# Editing an antibody Fv against bacterial pantothenate kinase

The target is a bacterial pantothenate kinase, the enzyme that begins coenzyme A biosynthesis. The site is a patch of helices and loops where hydrophobic side chains lie beside asparagines and acidic residues. All structures and binding outcomes here are computer predictions, based on a model's assessment of the interface, and none is measured.

Target sequence: MVLPVSHKNEIDSIALGAKQLYDLKESALIVSTGTGTACVHFDGKNGNHLGGIAVGGGMLCGLGNLLFNNGDALEIDEFAEKGDKSKIDFLIGDVVNKIGNLSPEITAANFGKAVNSESATMENVAASLCNMIGEVIGTIAYLNAFLLGVDKVYFIGRTALLKNVRGGINERLQLAGIKGQYAENCEYANALGCIEN

Starting Fv: VH: QVQLQESGPGLVQPSQSLSITCTVSGFSDTLEFLHWVRQSPGKGLEWLGVITVLGIPFYNAAFISRLSISKDNSKSQVFFKMNSLQTNDTAIYFCVRTNNDNDAFDYWGQGTLVTVSA VL: DVLMTQTPLSLPVSLGDQASISCRSSQTLESSDGSSRLEWYLQKPGQSPKLLIYKASTLQSGVPDRFSGSGSGTDFTLKISRVEAADLGVYYCFQIRAFTYTFGGGTKLEIK

In silico complex, binder last:
Amino acid sequence: MVLPVSHKNEIDSIALGAKQLYDLKESALIVSTGTGTACVHFDGKNGNHLGGIAVGGGMLCGLGNLLFNNGDALEIDEFAEKGDKSKIDFLIGDVVNKIGNLSPEITAANFGKAVNSESATMENVAASLCNMIGEVIGTIAYLNAFLLGVDKVYFIGRTALLKNVRGGINERLQLAGIKGQYAENCEYANALGCIEN
Amino acid sequence: QVQLQESGPGLVQPSQSLSITCTVSGFSDTLEFLHWVRQSPGKGLEWLGVITVLGIPFYNAAFISRLSISKDNSKSQVFFKMNSLQTNDTAIYFCVRTNNDNDAFDYWGQGTLVTVSA
Amino acid sequence: DVLMTQTPLSLPVSLGDQASISCRSSQTLESSDGSSRLEWYLQKPGQSPKLLIYKASTLQSGVPDRFSGSGSGTDFTLKISRVEAADLGVYYCFQIRAFTYTFGGGTKLEIK
Repeated sequence: MVLPVSHKNEIDSIALGAKQLYDLKESALIVSTGTGTACVHFDGKNGNHLGGIAVGGGMLCGLGNLLFNNGDALEIDEFAEKGDKSKIDFLIGDVVNKIGNLSPEITAANFGKAVNSESATMENVAASLCNMIGEVIGTIAYLNAFLLGVDKVYFIGRTALLKNVRGGINERLQLAGIKGQYAENCEYANALGCIEN
Repeated sequence: QVQLQESGPGLVQPSQSLSITCTVSGFSDTLEFLHWVRQSPGKGLEWLGVITVLGIPFYNAAFISRLSISKDNSKSQVFFKMNSLQTNDTAIYFCVRTNNDNDAFDYWGQGTLVTVSA
Repeated sequence: DVLMTQTPLSLPVSLGDQASISCRSSQTLESSDGSSRLEWYLQKPGQSPKLLIYKASTLQSGVPDRFSGSGSGTDFTLKISRVEAADLGVYYCFQIRAFTYTFGGGTKLEIK
């Protein structure tokens, strides 16, 4: 189990792997999405840990096992494509007529409708779960992007490659005008960093 | 040791509803998923649906329009209801528990025969 | 939907023979950890099915080692190295990948 608090060797591997994968030359924000989520600032030479959260693939697998008797992140993500998070979550359009330019489809409260179990099908719960994890990751990513003054986030790790997690990440990044970068094979980024050492 | 006992009506007329109760005894952990499977001469074994620990059902798409699974934890019972029966719904109906470690169907009830005839 | 094709439908044997039963899926049964979400069951007359093998090749506790499972992806095989009278009945494969649940059509193992 990987917690959001990382020691120096892991941070160096994240930074070097992402540098090679994305050909990073200047200051960049890297978000490593594994069991948990770690934010790393590449300053052009070294990686600096910005912190993280205990939300990621570990939560998806663990809650998947408890809720569905299936803790396989890919199978949960495939199942989530059949679901509708609006049956589980409260959306902006459910609670107010209009707030500025906010889309009525933006989540106002994850799992807010689950109090009424009539809409709580397994596929709808899976869709809401994947999206919630993505929204949390996207929020911490754009806040760090704002803090650093960058307009791009470079993702590594398997969790950000899950379609319904990435959808939640991107929804939150769009609110801040931030772009997410998702290279294929980004799950191998730490190994690439170890090779350069 | 886990035991599962199905209780059903035996004979049902076409277009009527089927209700079966599965009574669970001897289970020692709080996480269990109960499945329903039927066996008929024409179709063999068919998976019908499951109810989760939290009482959320999930159904075979072919049966979703007429199937309802629910449970009462205080009685250790799971309830199976299927509407609009036809003669080809004649089958032995099983309740089945999965093992949390391997997700396999390792505890089966003895089954209850349901005959649908006029 | 995932279709499961099981062959042969009937397999007549003599006691002591080796038996081989095939199961093919319309889609991969491989999970993200590399295992296959396929199970084998034996149903004897008048009894409920009993689990023999899970994850394509792992023997359930108490199952004799003359049973073995192999295969990955879409093609799977159950073998019985020396058939005994207790092995007669109907064998079913069953897949459980990605919230889908499909039995094969069954193979009746019977005496010639």

Numbering is sequential along each chain and follows no antibody scheme. Binder residues carry the prefix VH or VL, and unprefixed residues belong to the target. Each step edits the working design, meaning the best one so far.

In the starting model, VH F33 lies against L67, F68 and N69, VH F58 against F79 and M122, and VL F99 among F68, N70, I76, F79 and M122. VH T98 hydrogen-bonds to N69. On the acidic side, VL S31 and VL S32 hydrogen-bond to D72, while VL R37 and VL R97 form salt bridges with E75 and E78, respectively.

## CDR-H2 and CDR-L3

The first step, VH V53P in CDR-H2, is favored by the calculation and enters the working design. Neither valine nor proline holds a steady contact with the target, but nearby VH P57 gains a backbone-to-backbone hydrogen bond with M122, and VH F58 reaches E123. Proline restricts backbone rotation, so it may act by shaping the loop.

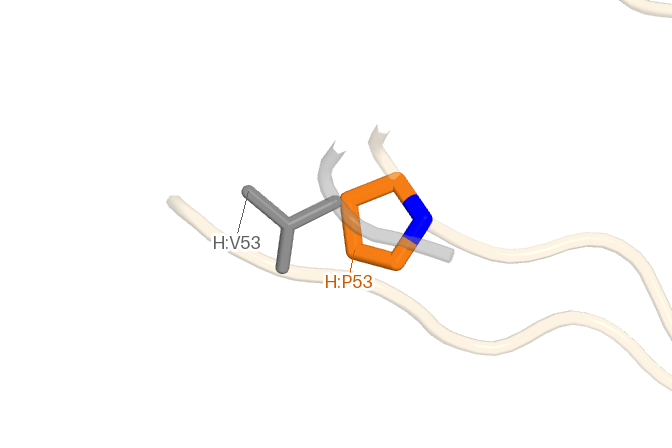
VH V53P, with the old side chain in gray and the new one in orange; target residues, blue in close-ups, are too distant to appear here. These views use one predicted model apiece and draw its polar contacts as dashes; the text follows the consensus of the predictions, so the two can differ.

The calculation strongly disfavors VL R97K in CDR-L3, and the edit is dropped. The arginine rests against E75 and forms a salt bridge with E78, whereas the lysine variant cannot be placed reliably on the target. Since lysine keeps the positive charge, the reach and broad hydrogen-bonding surface of arginine probably matter as well.

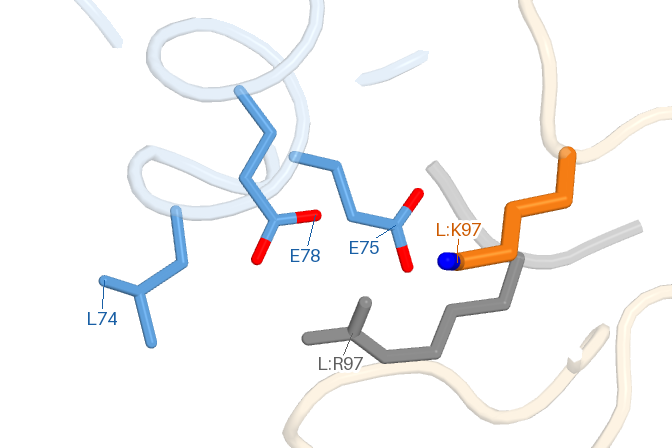
VL R97K beside target residues L74, E75 and E78.

VL F99Y, in the same loop, is also strongly disfavored. Phenylalanine sits in a largely hydrophobic pocket lined by F68, I76, F79 and M122, and with tyrosine the model finds no dependable complex. The added hydroxyl may crowd the pocket or be buried without a partner. Phenylalanine stays.

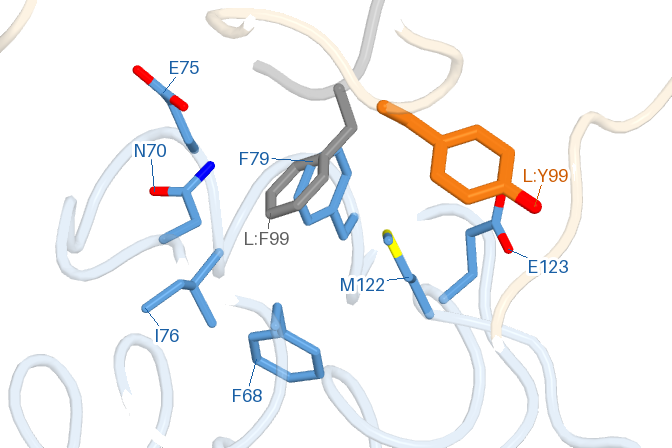
VL F99Y among target residues including F68, N70, I76, F79 and M122.

Back in CDR-H2, VH V50T is strongly disfavored and discarded. Valine only grazes M122, yet the threonine variant has no convincing binding geometry. So small a contact does not explain the result, although replacing a methyl group with a hydroxyl could disturb packing within the Fv.

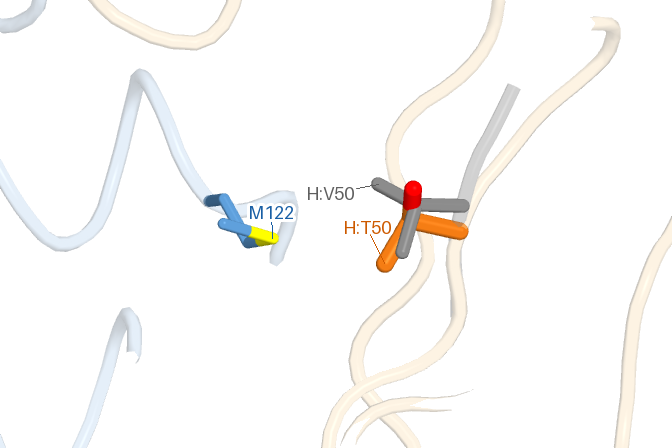
VH V50T near target residue M122.

## CDR-H3 and CDR-L1

The calculation strongly disfavors VH T98N in CDR-H3, so threonine is retained. Its hydrogen bond to N69 belongs to an arrangement that the model no longer predicts with confidence after the edit. Asparagine can also form hydrogen bonds, but its polar atoms lie farther from the backbone, which may suit N69 less well.

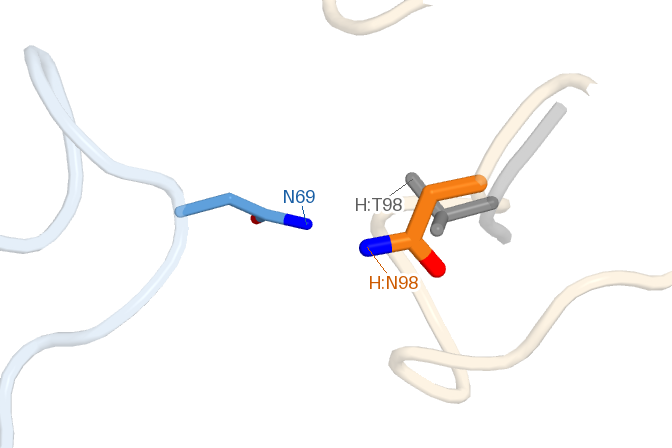
VH T98N next to target residue N69.

VL D33I in CDR-L1 is strongly disfavored and is not kept. Aspartate makes only marginal contact with D72, and the placement of the isoleucine variant is uncertain. The contacts give no clear cause. A small polar residue may support the loop that presents VL S31 and VL S32 to the target.

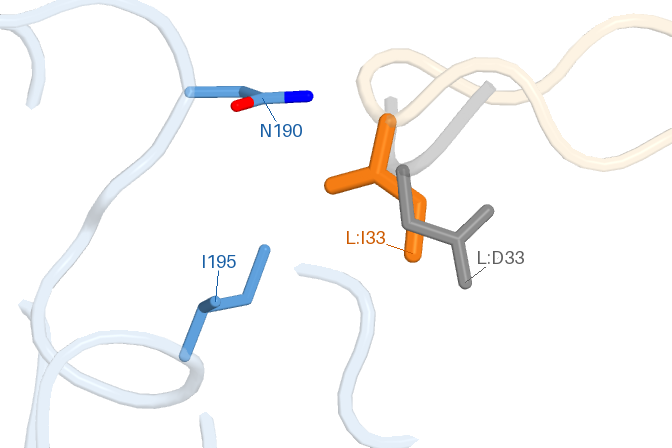
VL D33I, with the variant laid onto the earlier design's pose and target residues N190 and I195 drawn.

VH N100I in CDR-H3 is favored by the calculation and joins VH V53P in the working design. Where asparagine merely brushes N69, isoleucine packs against N65 and L66, and the Fv shifts on the target. VH F33 and VH L54 gain contact with L66, VH T52 moves from M122 to L67, and VH I56 leaves T121 and M122. The likely benefit is a hydrophobic cluster around L66, which a branched aliphatic side chain suits better than an amide.

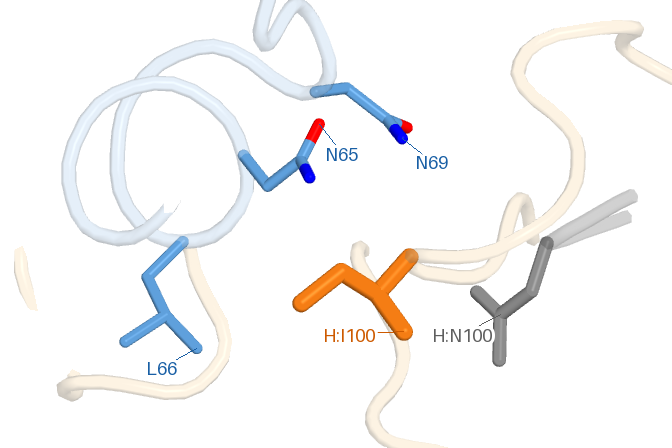
VH N100I, with the old binder laid onto the new pose, beside target residues N65, L66 and N69.

Farther along CDR-H3, VH F105H is strongly disfavored, and phenylalanine remains. Neither residue touches the target steadily, but the Fv moves. VH T52 and VH I56 return to M122, while VH F33 and VH L54 lose L66 and VH T52 loses L67. This undoes much of the preceding rearrangement, suggesting that the phenylalanine supports the binding loops from within the Fv.

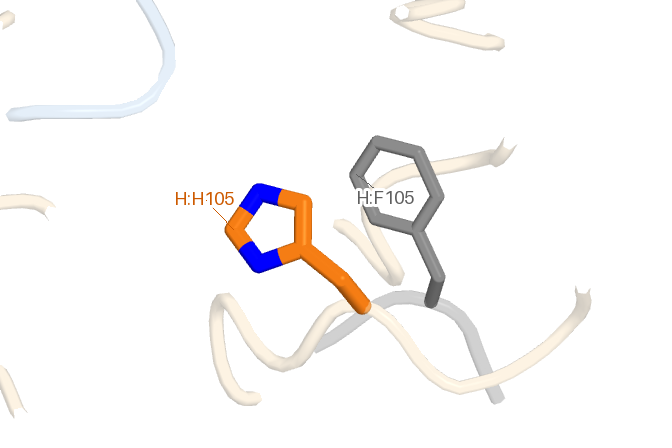
VH F105H, with no target residue close enough to be drawn.

## CDR-H1 and CDR-L1

The calculation strongly disfavors VH F33G in CDR-H1, and the ring is kept. Phenylalanine spans L66, L67, F68 and N69, whereas glycine offers only a backbone hydrogen bond to N69. In the shifted complex, VH H35 hydrogen-bonds to N69 and the backbone of VH L54 to that of L66, but VH F58 loses A120, T121 and V125. The new polar contacts apparently cannot replace the aromatic packing.

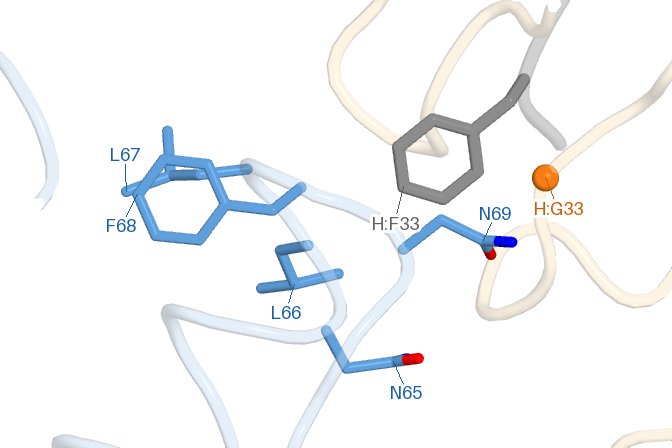
VH F33G with target residues N65, L66, L67, F68 and N69.

VL D33Y is strongly disfavored and set aside. In the current working design the aspartate has no steady target contact, and tyrosine only skims C61 and G71. The Fv shifts so that VH I56 meets A120, T121 and M122, while VH L54 loses L66 and L67. Together with the isoleucine result, this suggests that larger, more hydrophobic residues suit the position poorly, though loss of the charge could also be responsible.

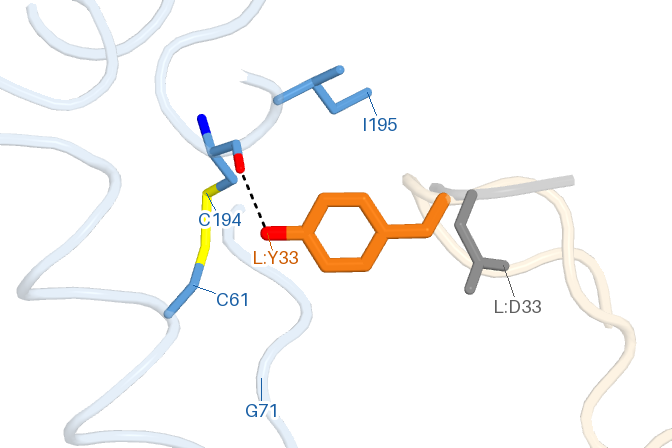
VL D33Y, with the old binder laid onto the new pose, near target residues C61, G71, C194 and I195.

## CDR-H2 beside L67

VH T52N is favored by the calculation and is carried forward with VH V53P/N100I. Threonine simply rests against L67, while asparagine keeps that contact and adds a hydrogen bond to the L67 backbone. Elsewhere, framework residue VH W47 meets M122 and VH I100 gains a backbone hydrogen bond to N65, although VH L54 loses L67. The amide plausibly helps by satisfying a polar backbone group within a hydrophobic stretch.

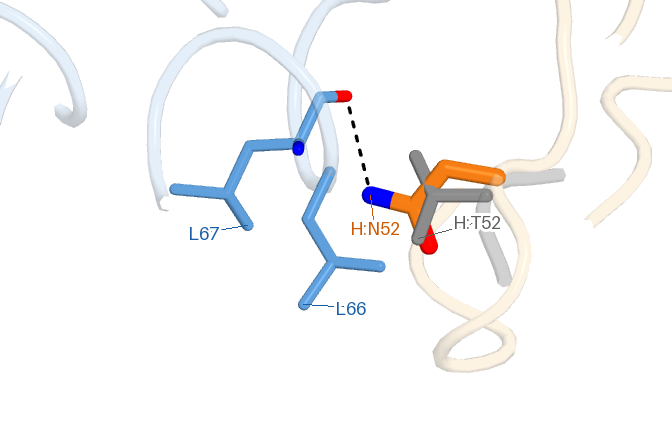
VH T52N beside target residues L66 and L67.

## CDR-L3 and CDR-H3

The calculation disfavors VL R97Y, and arginine stays. By this step the arginine forms salt bridges with both E75 and E78. Tyrosine lies against both and hydrogen-bonds to E78, but it carries no charge. VL A98 gains contact with E75 as VL F99 loses it. Taken with the lysine result, this implies that the glutamates are best matched by arginine's charge and shape together.

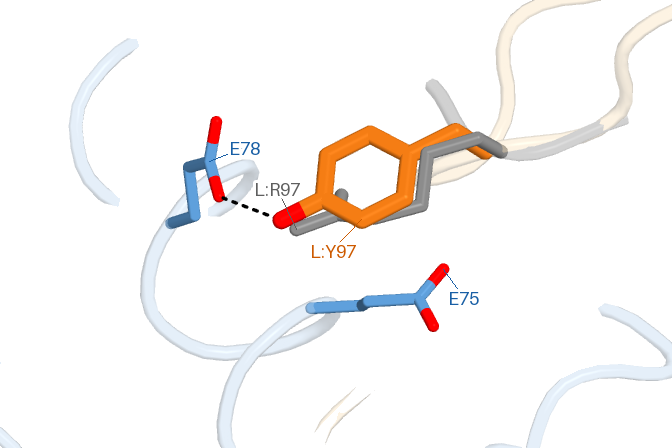
VL R97Y with target residues E75 and E78.

VH T98N, now tried on the updated working design, is disfavored, though by less than before, and is again dropped. This time a complex is predicted, in which the threonine's hydrogen bond to N69 gives way to a glancing contact. VH D103 picks up a hydrogen bond to N69, but VH N99 and VH I100 lose their backbone hydrogen bonds to N69 and N65, and VH F58 loses V125. Threonine thus appears to help align CDR-H3 with the target.

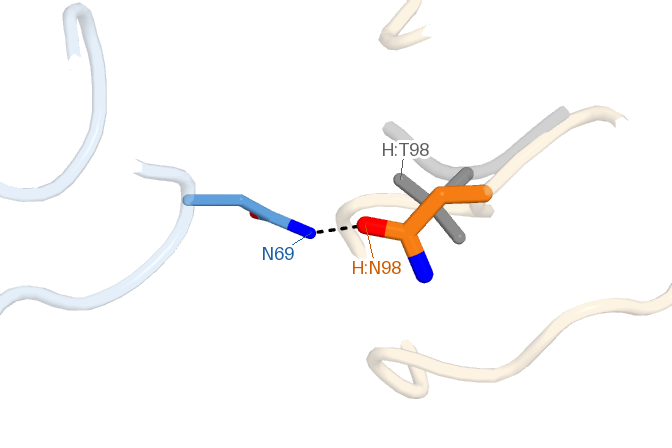
VH T98N and target residue N69.

VL A98Y is neither favored nor disfavored to any clear degree, so the working design keeps alanine. Alanine lightly touches F79, and tyrosine makes similarly faint contact with E78 and F79. There seems to be room for a ring here, but little for it to engage.

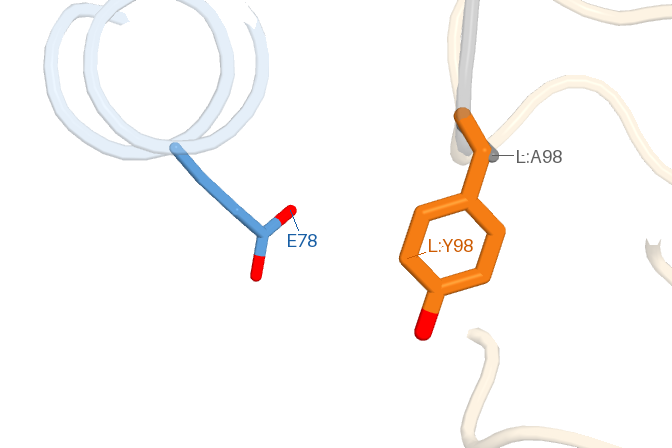
VL A98Y near target residue E78.

## The whole interface

The best design overall carries VH T52N/V53P/N100I with an unchanged VL, and the calculation strongly favors it over the start. Its interface is predicted with confidence, and in it VH P53 also lies against L66.

Final Fv: VH: QVQLQESGPGLVQPSQSLSITCTVSGFSDTLEFLHWVRQSPGKGLEWLGVINPLGIPFYNAAFISRLSISKDNSKSQVFFKMNSLQTNDTAIYFCVRTNIDNDAFDYWGQGTLVTVSA VL: DVLMTQTPLSLPVSLGDQASISCRSSQTLESSDGSSRLEWYLQKPGQSPKLLIYKASTLQSGVPDRFSGSGSGTDFTLKISRVEAADLGVYYCFQIRAFTYTFGGGTKLEIK

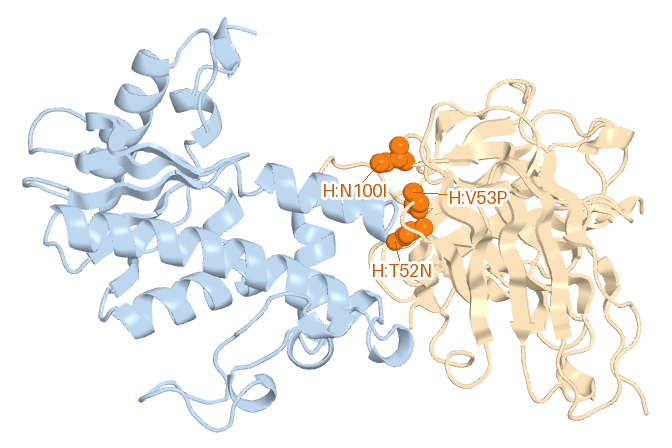
The final complex, with the target in pale blue, the binder in pale orange and the side chains of VH T52N/V53P/N100I as orange spheres.

The predictions favor a binder that covers this target's hydrophobic surface with aromatic rings: VH F33 across L66 to N69, VH F58 over F68 and the region around M122, and VL F99 in the pocket bounded by F68, I76, F79 and M122. Around L66 they favor nonpolar side chains, with isoleucine at VH 100 and proline at VH 53 alongside VH L54.

The preferred polar contacts are specific. Asparagine at VH 52 reaches the L67 backbone, threonine at VH 98 pairs with N69, and arginine at VL 97 bridges E75 and E78. VL S31, VL S32 and VL R37, which are untested, complete the modelled network around D72 and E75.

The predictions argue against removing the ring at VH 33, adding a hydroxyl at VL 99, or trading the residues at VL 97 and VH 98 for seemingly similar ones. They also disfavor more polar residues at VH 50 and VH 105 and bulky hydrophobic ones at VL 33, even though these positions make little or no contact with the target.